Interviewer: The target is bacterial RNA polymerase subunit sigma-70, which helps the polymerase recognize promoters. Our sequence may cover just one domain.

Target: MEAKKFCENVEKYQNDMYVMAYAILRNETDAEDAVSNAILKAYENIGKLRSLRKMRAWLLVITKNEALLIKRKRLFLPGDETVHSYAKPVEAHYDELWDVLGQMKEEYRLVVVLFYYQGLPIKTIAEVLELPEGTVKSRLSRGKEELRKALERGDKR

Starting minibinder, 72 residues: MTVDERLRLAREYRRAFREARPGSGEQEENAQLFSETLFNISLYDKDISPEVIAEYEAEADEIREEAEAGLA

A model of the two together, with the target as the first chain:
Amino acid sequence: MEAKKFCENVEKYQNDMYVMAYAILRNETDAEDAVSNAILKAYENIGKLRSLRKMRAWLLVITKNEALLIKRKRLFLPGDETVHSYAKPVEAHYDELWDVLGQMKEEYRLVVVLFYYQGLPIKTIAEVLELPEGTVKSRLSRGKEELRKALERGDKR
Amino acid sequence: MTVDERLRLAREYRRAFREARPGSGEQEENAQLFSETLFNISLYDKDISPEVIAEYEAEADEIREEAEAGLA
């Protein structure tokens, strides 16, 4: 694949990658680093991509792995991770649900983000997260219930 | 807007998805709008039948798979 075509496809999915990285890291700078690292690794490994139809999921897997590496470094060097978790990550796609998502367990937050913000099919979410489809469905159901409860606590909607 | 009006809006997005060219930005946008509308219904509308929501959510998942296939 020539570099121009690679860049065009990456540009199409960069926001998806960032949103996923932020859902894991809850830190703007770290999420940007994860996306930058993922783009580099994707370019170095483009020959492993079997089909352009799979590029979105493939990029998200790489981004997930890079974000998890950064997260492990944060756990080894505990510090201000919780302070960064209050930062708002994406202005173009922000709605009032994003603040509620930040308070949710990571496992539920990931499936809700991929399903709601990314519009991924359940099958693709299962591939990206390396989970059975039944697990994705149950986490999505629980995540929706957590969101519903949190939104009902507000005085007005 | 009532749940019935929100469901009608969701059906309009589904129709627009079906009418759009495969792989187009219009197709992708309407698939996303369909899913977002259904998700909001599931969060905010307490009176909707679980069976009705389940049927629409299954269609949303199929539409997402179709939109992915159109990227080829």

What is the site like?

Designer: It is a mostly helical surface with aromatic, aliphatic and charged side chains, plus a short loop from Gly119 to Pro121. The binder's second and third helices lie against it. All structures and outcomes here are computed predictions, not laboratory measurements.

Interviewer: What does the swap E57R do?

Designer: It is predicted to weaken binding greatly. Glu57, on binder helix 3, forms a salt bridge with target Lys144. Arginine probably turns that attraction into repulsion, and the mutant has no reliable placement on the target. The starting design stays.

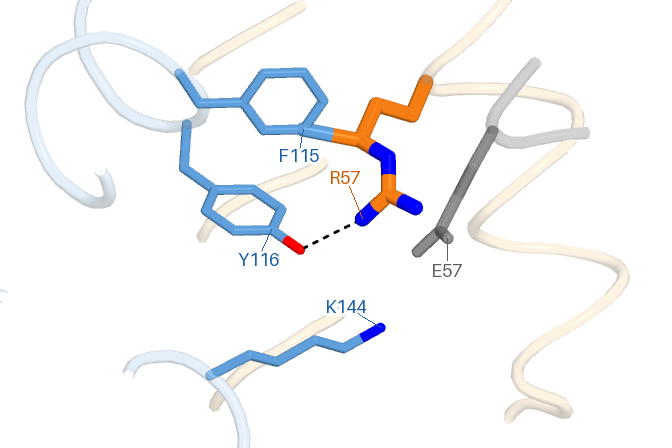
E57R near target Phe115, Tyr116 and Lys144, with the old side chain gray, the new one orange and target residues blue. The close-ups each come from a single predicted structure, whose polar contacts are dashed; the discussion ignores those that don't recur across predictions.

Interviewer: What about S35A, R64H and A67Y together?

Designer: That mutant is a far better predicted binder and becomes the best design so far. On binder helix 2, Ala35 rests against target Tyr116, where serine had no steady contact. On helix 3, His64 keeps arginine's contacts with target Gly119, Leu120 and Pro121, adds Phe115, and hydrogen-bonds to the Leu120 backbone. Tyr67 finds no lasting partner. Binder Leu38, Glu57 and Ala60 also gain packing on the target's aromatic rings, though Leu43 loses target Leu97. This mutant alone cannot tell us which swap helps.

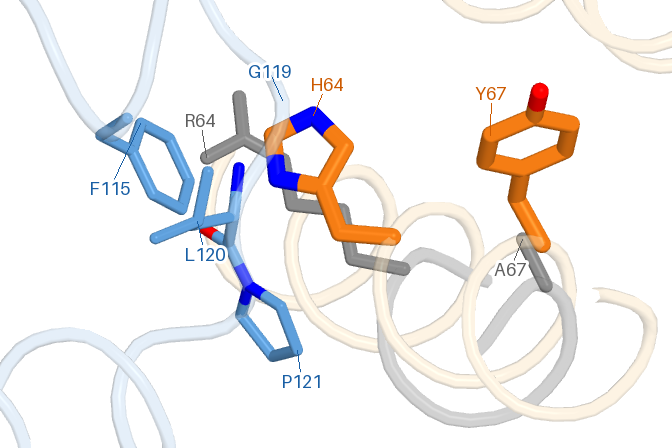
R64H and A67Y, with target Phe115, Gly119, Leu120 and Pro121.

Interviewer: And H64R, keeping the other two swaps?

Designer: Predicted binding weakens sharply. Arginine still reaches the target loop and hydrogen-bonds to the Phe115 backbone, but it loses Leu120, and the packing gained by binder Leu38, Glu57 and Ala60 disappears. So His64 matters in this setting and stays. Its compact ring may let the neighboring side chains settle closer.

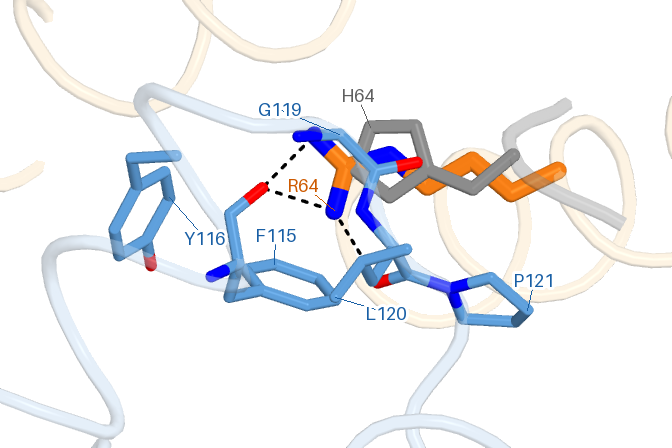
H64R beside target Phe115, Tyr116 and Gly119 through Pro121.

Interviewer: How does L43P fare?

Designer: It is a much poorer predicted binder. Leu43, on binder helix 2, lies against target Leu147 and Leu151. Proline offers less nonpolar reach and probably distorts the helix, and no convincing complex emerges.

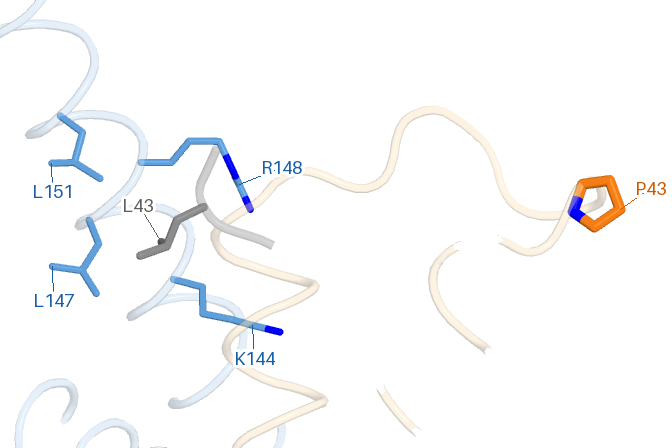
L43P overlaid on the earlier design's pose, with target Lys144, Leu147, Arg148 and Leu151.

Interviewer: What happens with H64I?

Designer: The swap is predicted to weaken binding severely, leaving the binder's position uncertain. Isoleucine cannot make histidine's hydrogen bond to the target backbone, and its branched shape may fit the loop less well than a flat ring.

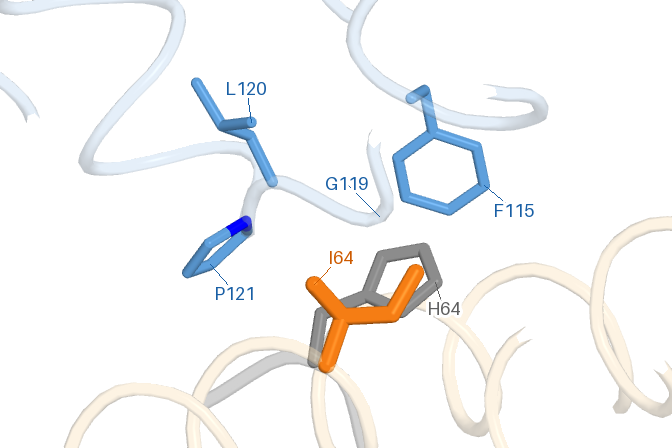
H64I laid onto the earlier pose, near target Phe115 and Gly119 through Pro121.

Interviewer: And D61A?

Designer: Predicted binding is far weaker, with no dependable arrangement. Asp61, on binder helix 3, touches target Phe115 and Ile122 and hydrogen-bonds to the Ile122 backbone. Alanine has no side-chain oxygen to accept that bond, which may help position the helix.

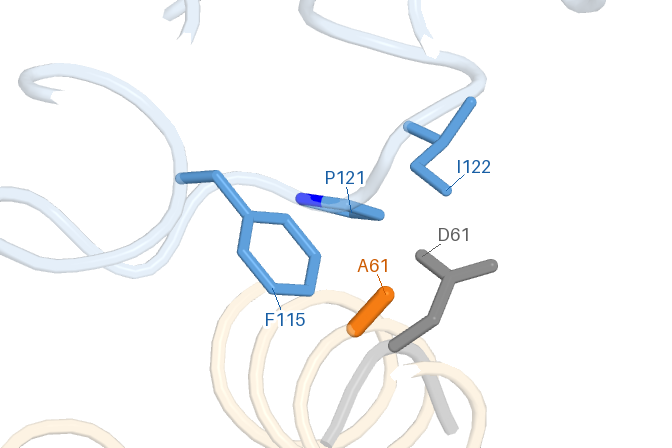
D61A superimposed on the earlier pose, with target Phe115, Pro121 and Ile122.

Interviewer: What comes of A60E, H64F and A69L?

Designer: They make a much poorer predicted binder that cannot be placed with confidence. All lie on binder helix 3, where Ala60 sits against target Phe115 and Ala69 only grazes target Arg53. Glutamate could crowd Phe115, and phenylalanine lacks histidine's hydrogen-bonding nitrogens, but the effects cannot be separated.

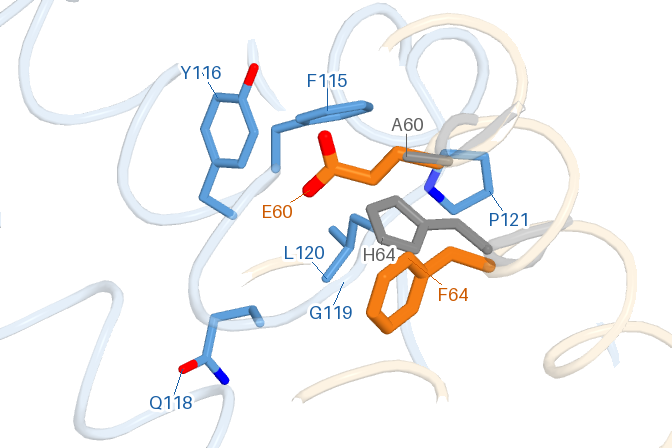
H64F and A60E laid onto the earlier pose, near target Phe115, Tyr116 and Gln118 through Pro121.

Interviewer: How about E57N?

Designer: It is predicted to weaken binding greatly. In the best design so far, Glu57 touches target Phe115, hydrogen-bonds to Tyr116 and pairs with Lys144. Shorter, neutral asparagine yields no trustworthy pose, suggesting that merely avoiding a positive charge here is not enough.

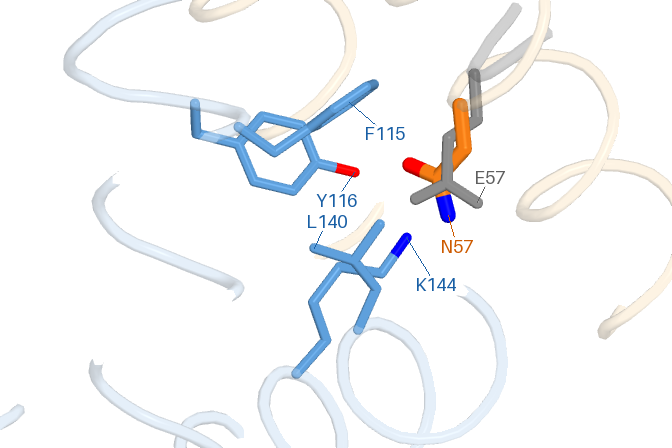
E57N overlaid on the earlier pose, with target Phe115, Tyr116, Leu140 and Lys144.

Interviewer: What does D61V give?

Designer: A far poorer predicted binder, with no clear docking position. Valine offers more nonpolar surface than alanine, but it too cannot hydrogen-bond to the backbone of target Ile122. That points to the value of aspartate's polar end.

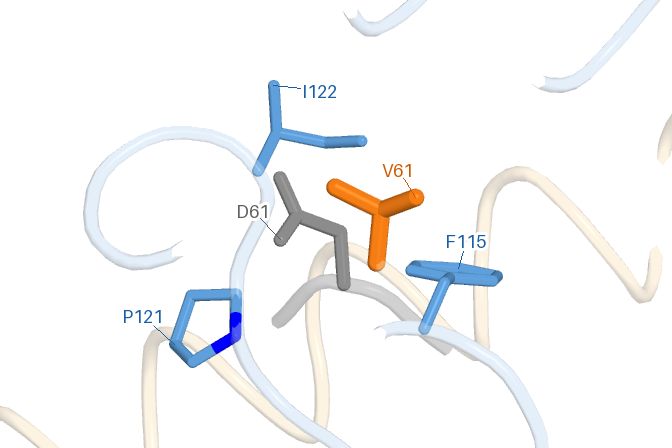
D61V beside target Phe115, Pro121 and Ile122.

Interviewer: And N30Y, Q32A and S42A in combination?

Designer: These helix 2 swaps are predicted to weaken binding. Position 30 makes no steady contact either way, and Ala32 gives up a faint touch on target Tyr117. Ser42's backbone hydrogen bond to target Arg148 is lost, leaving Ala42 just brushing Lys144 and Arg148. Alanine has the same backbone, so a small shift seems likely. Binder Glu57 gains packing while Leu38 loses it, and no single cause stands out.

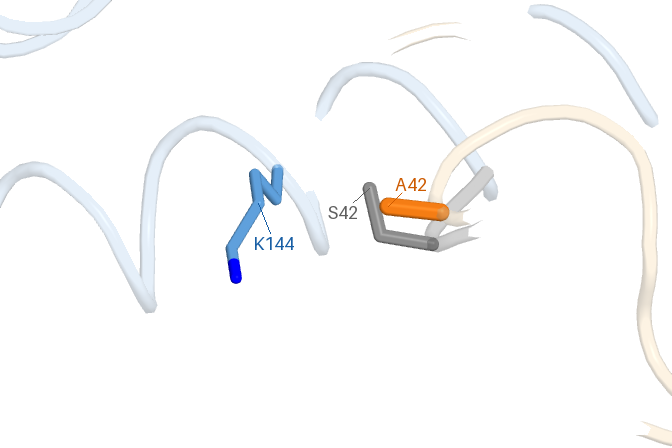
S42A next to target Lys144.

Interviewer: What about E36D, Y44E and H64F?

Designer: Predicted binding falls steeply, and the complex is unresolved. On binder helix 2, Glu36 only skims target Tyr117, while Tyr44 leans on target Leu151. A charge beside that leucine could be costly, as could losing the His64 hydrogen bond, but neither change is isolated.

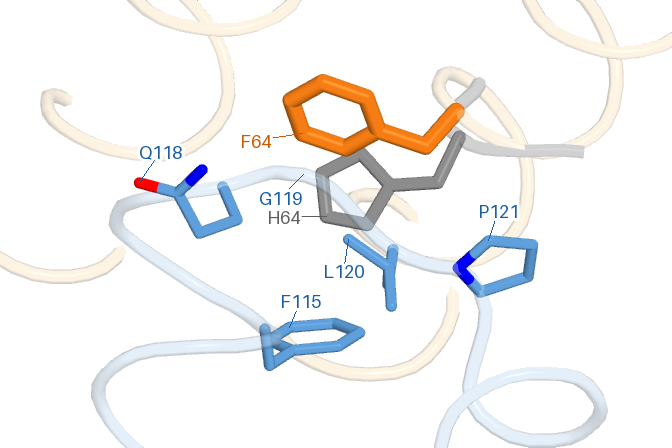
H64F superimposed on the earlier pose, with target Phe115 and Gln118 through Pro121.

Interviewer: How does E36Y turn out?

Designer: It is predicted to strengthen binding and joins the best design so far. Where glutamate scarcely reaches target Tyr117, tyrosine nestles against Tyr94, Leu97 and Tyr117. An aromatic ring probably suits this largely nonpolar patch better than a carboxylate. Binder Phe39 also gains contact with target Lys144, and binder Leu43 regains target Leu97.

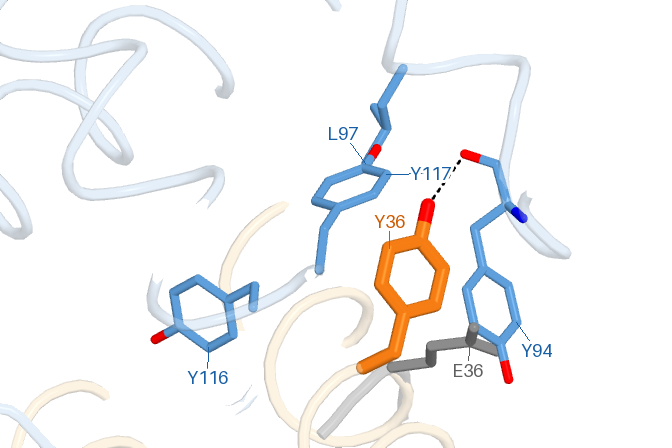
E36Y among target Tyr94, Leu97, Tyr116 and Tyr117.

Interviewer: And F39L on that design?

Designer: The mutant is a better predicted binder, so the swap carries forward. Phe39, on binder helix 2, touches target Leu97, Val112, Tyr116, Lys144 and Leu147. Leucine keeps only Tyr116 and Lys144, so the local contacts do not explain the gain. Elsewhere, binder Gln32 now hydrogen-bonds to the backbone of target Gln118, and binder Glu68 reaches target Arg56. Perhaps the smaller side chain lets the whole binder seat differently.

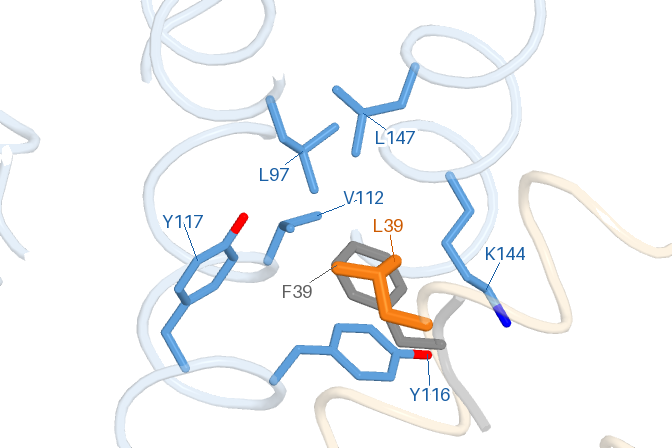
F39L with target Leu97, Val112, Tyr116, Tyr117, Lys144 and Leu147.

Interviewer: What do Q32S, S42W and D61I do together?

Designer: They weaken predicted binding. Binder Trp42 adds packing against target Lys144, Glu145 and Arg148, along with hydrogen bonds. However, Ser32 loses the bond to target Gln118, and Ile61 still touches target Phe115 and Ile122 but lacks aspartate's bond to the backbone. Such losses may outweigh whatever tryptophan offers, though the swaps cannot be judged individually.

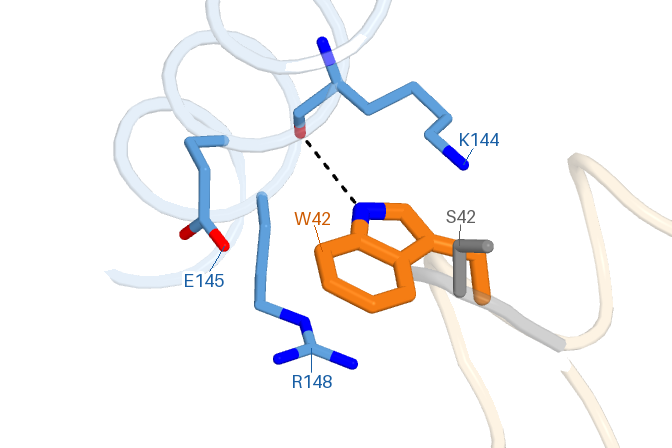
S42W near target Lys144, Glu145 and Arg148.

Interviewer: What about E57S?

Designer: It is a much poorer predicted binder, without a credible pose. Serine can form hydrogen bonds, but it is probably too short to reach target Tyr116 and has no charge to pair with Lys144.

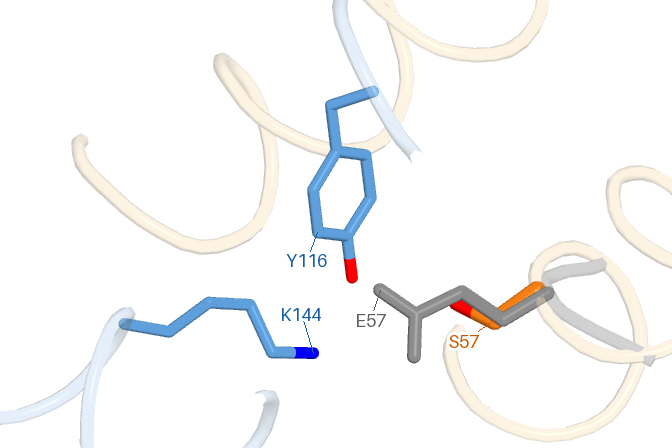
E57S laid onto the earlier pose, beside target Tyr116 and Lys144.

Interviewer: And E68Q?

Designer: Predicted binding is essentially unchanged, so Glu68 stays. On binder helix 3, it touches target Pro121, hydrogen-bonds to Thr124 and forms a salt bridge with Arg56. Glutamine keeps those partners, replacing the salt bridge with a hydrogen bond. The charge seems dispensable here.

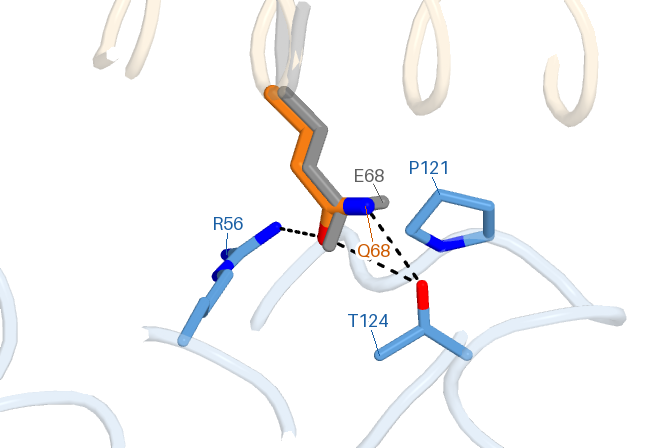
E68Q with target Arg56, Pro121 and Thr124.

Interviewer: How does H64L compare?

Designer: It is a poorer predicted binder. Leucine preserves the packing on target Phe115 and the loop, but not histidine's hydrogen bond, which in the best design so far goes to the Phe115 backbone. Binder Ala60, Glu68 and Leu71 lose contacts too. Filling the space appears to be only part of histidine's role.

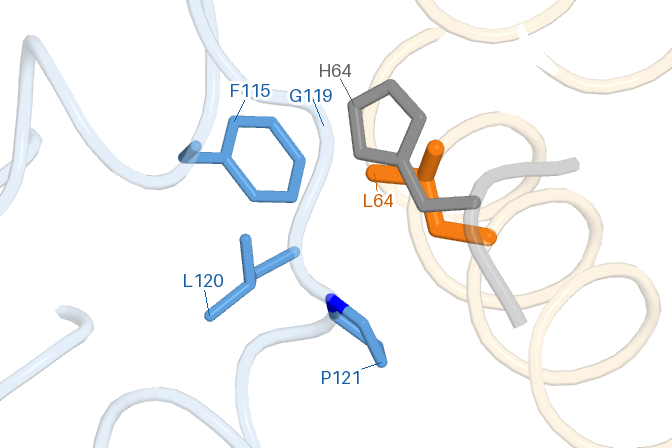
H64L against target Phe115, Gly119, Leu120 and Pro121.

Interviewer: What happens with E57F?

Designer: Binding is predicted to weaken greatly, and the binder has no well-defined placement. Although the target has aromatic rings nearby, phenylalanine can replace neither the hydrogen bond to Tyr116 nor the salt bridge with Lys144, which likely explains the loss.

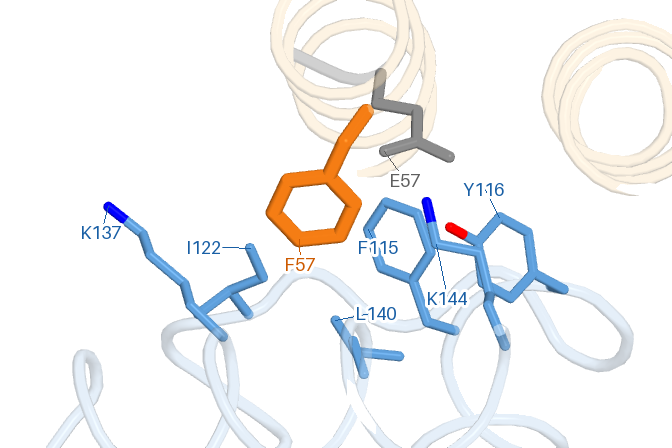
E57F overlaid on the earlier pose, with target Phe115, Tyr116, Ile122, Lys137, Leu140 and Lys144.

Interviewer: Which design is best overall?

Designer: The one carrying S35A, E36Y, F39L, R64H and A67Y, a far better predicted binder than the start.

Its sequence: MTVDERLRLAREYRRAFREARPGSGEQEENAQLFAYTLLNISLYDKDISPEVIAEYEAEADEIHEEYEAGLA

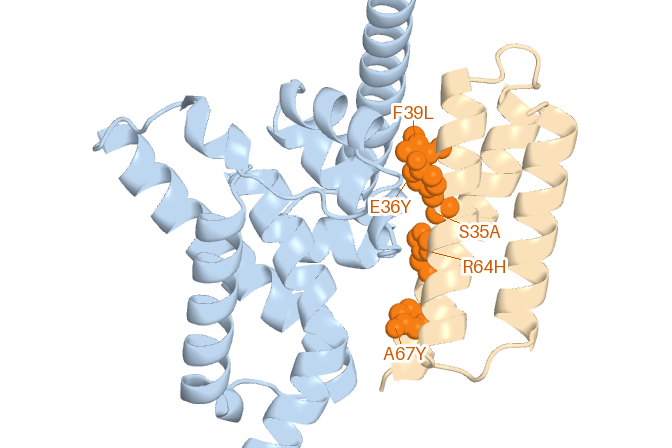
The whole final complex, with the target pale blue, the binder pale orange and side chains that differ from the start as orange spheres.

Interviewer: So what does this target want from a binder?

Designer: On helix 3, the predictions favor specific polar partners: glutamate at 57 for target Tyr116 and Lys144, aspartate at 61 for the Ile122 backbone, and histidine at 64 to both pack and hydrogen-bond around Phe115 and the loop. Position 68 accepts glutamate or glutamine.

On helix 2, they favor nonpolar packing: tyrosine at 36 against target Tyr94 and Tyr117, leucine over phenylalanine at 39, and leucine at 43 against target Leu97, Leu147 and Leu151. Binder Ala35 fits against target Tyr116, though neither it nor Tyr67 is assessed alone.

The predictions argue against proline at 43, reversing or removing the charge at 57, purely nonpolar side chains at 61 or 64, and arginine at 64.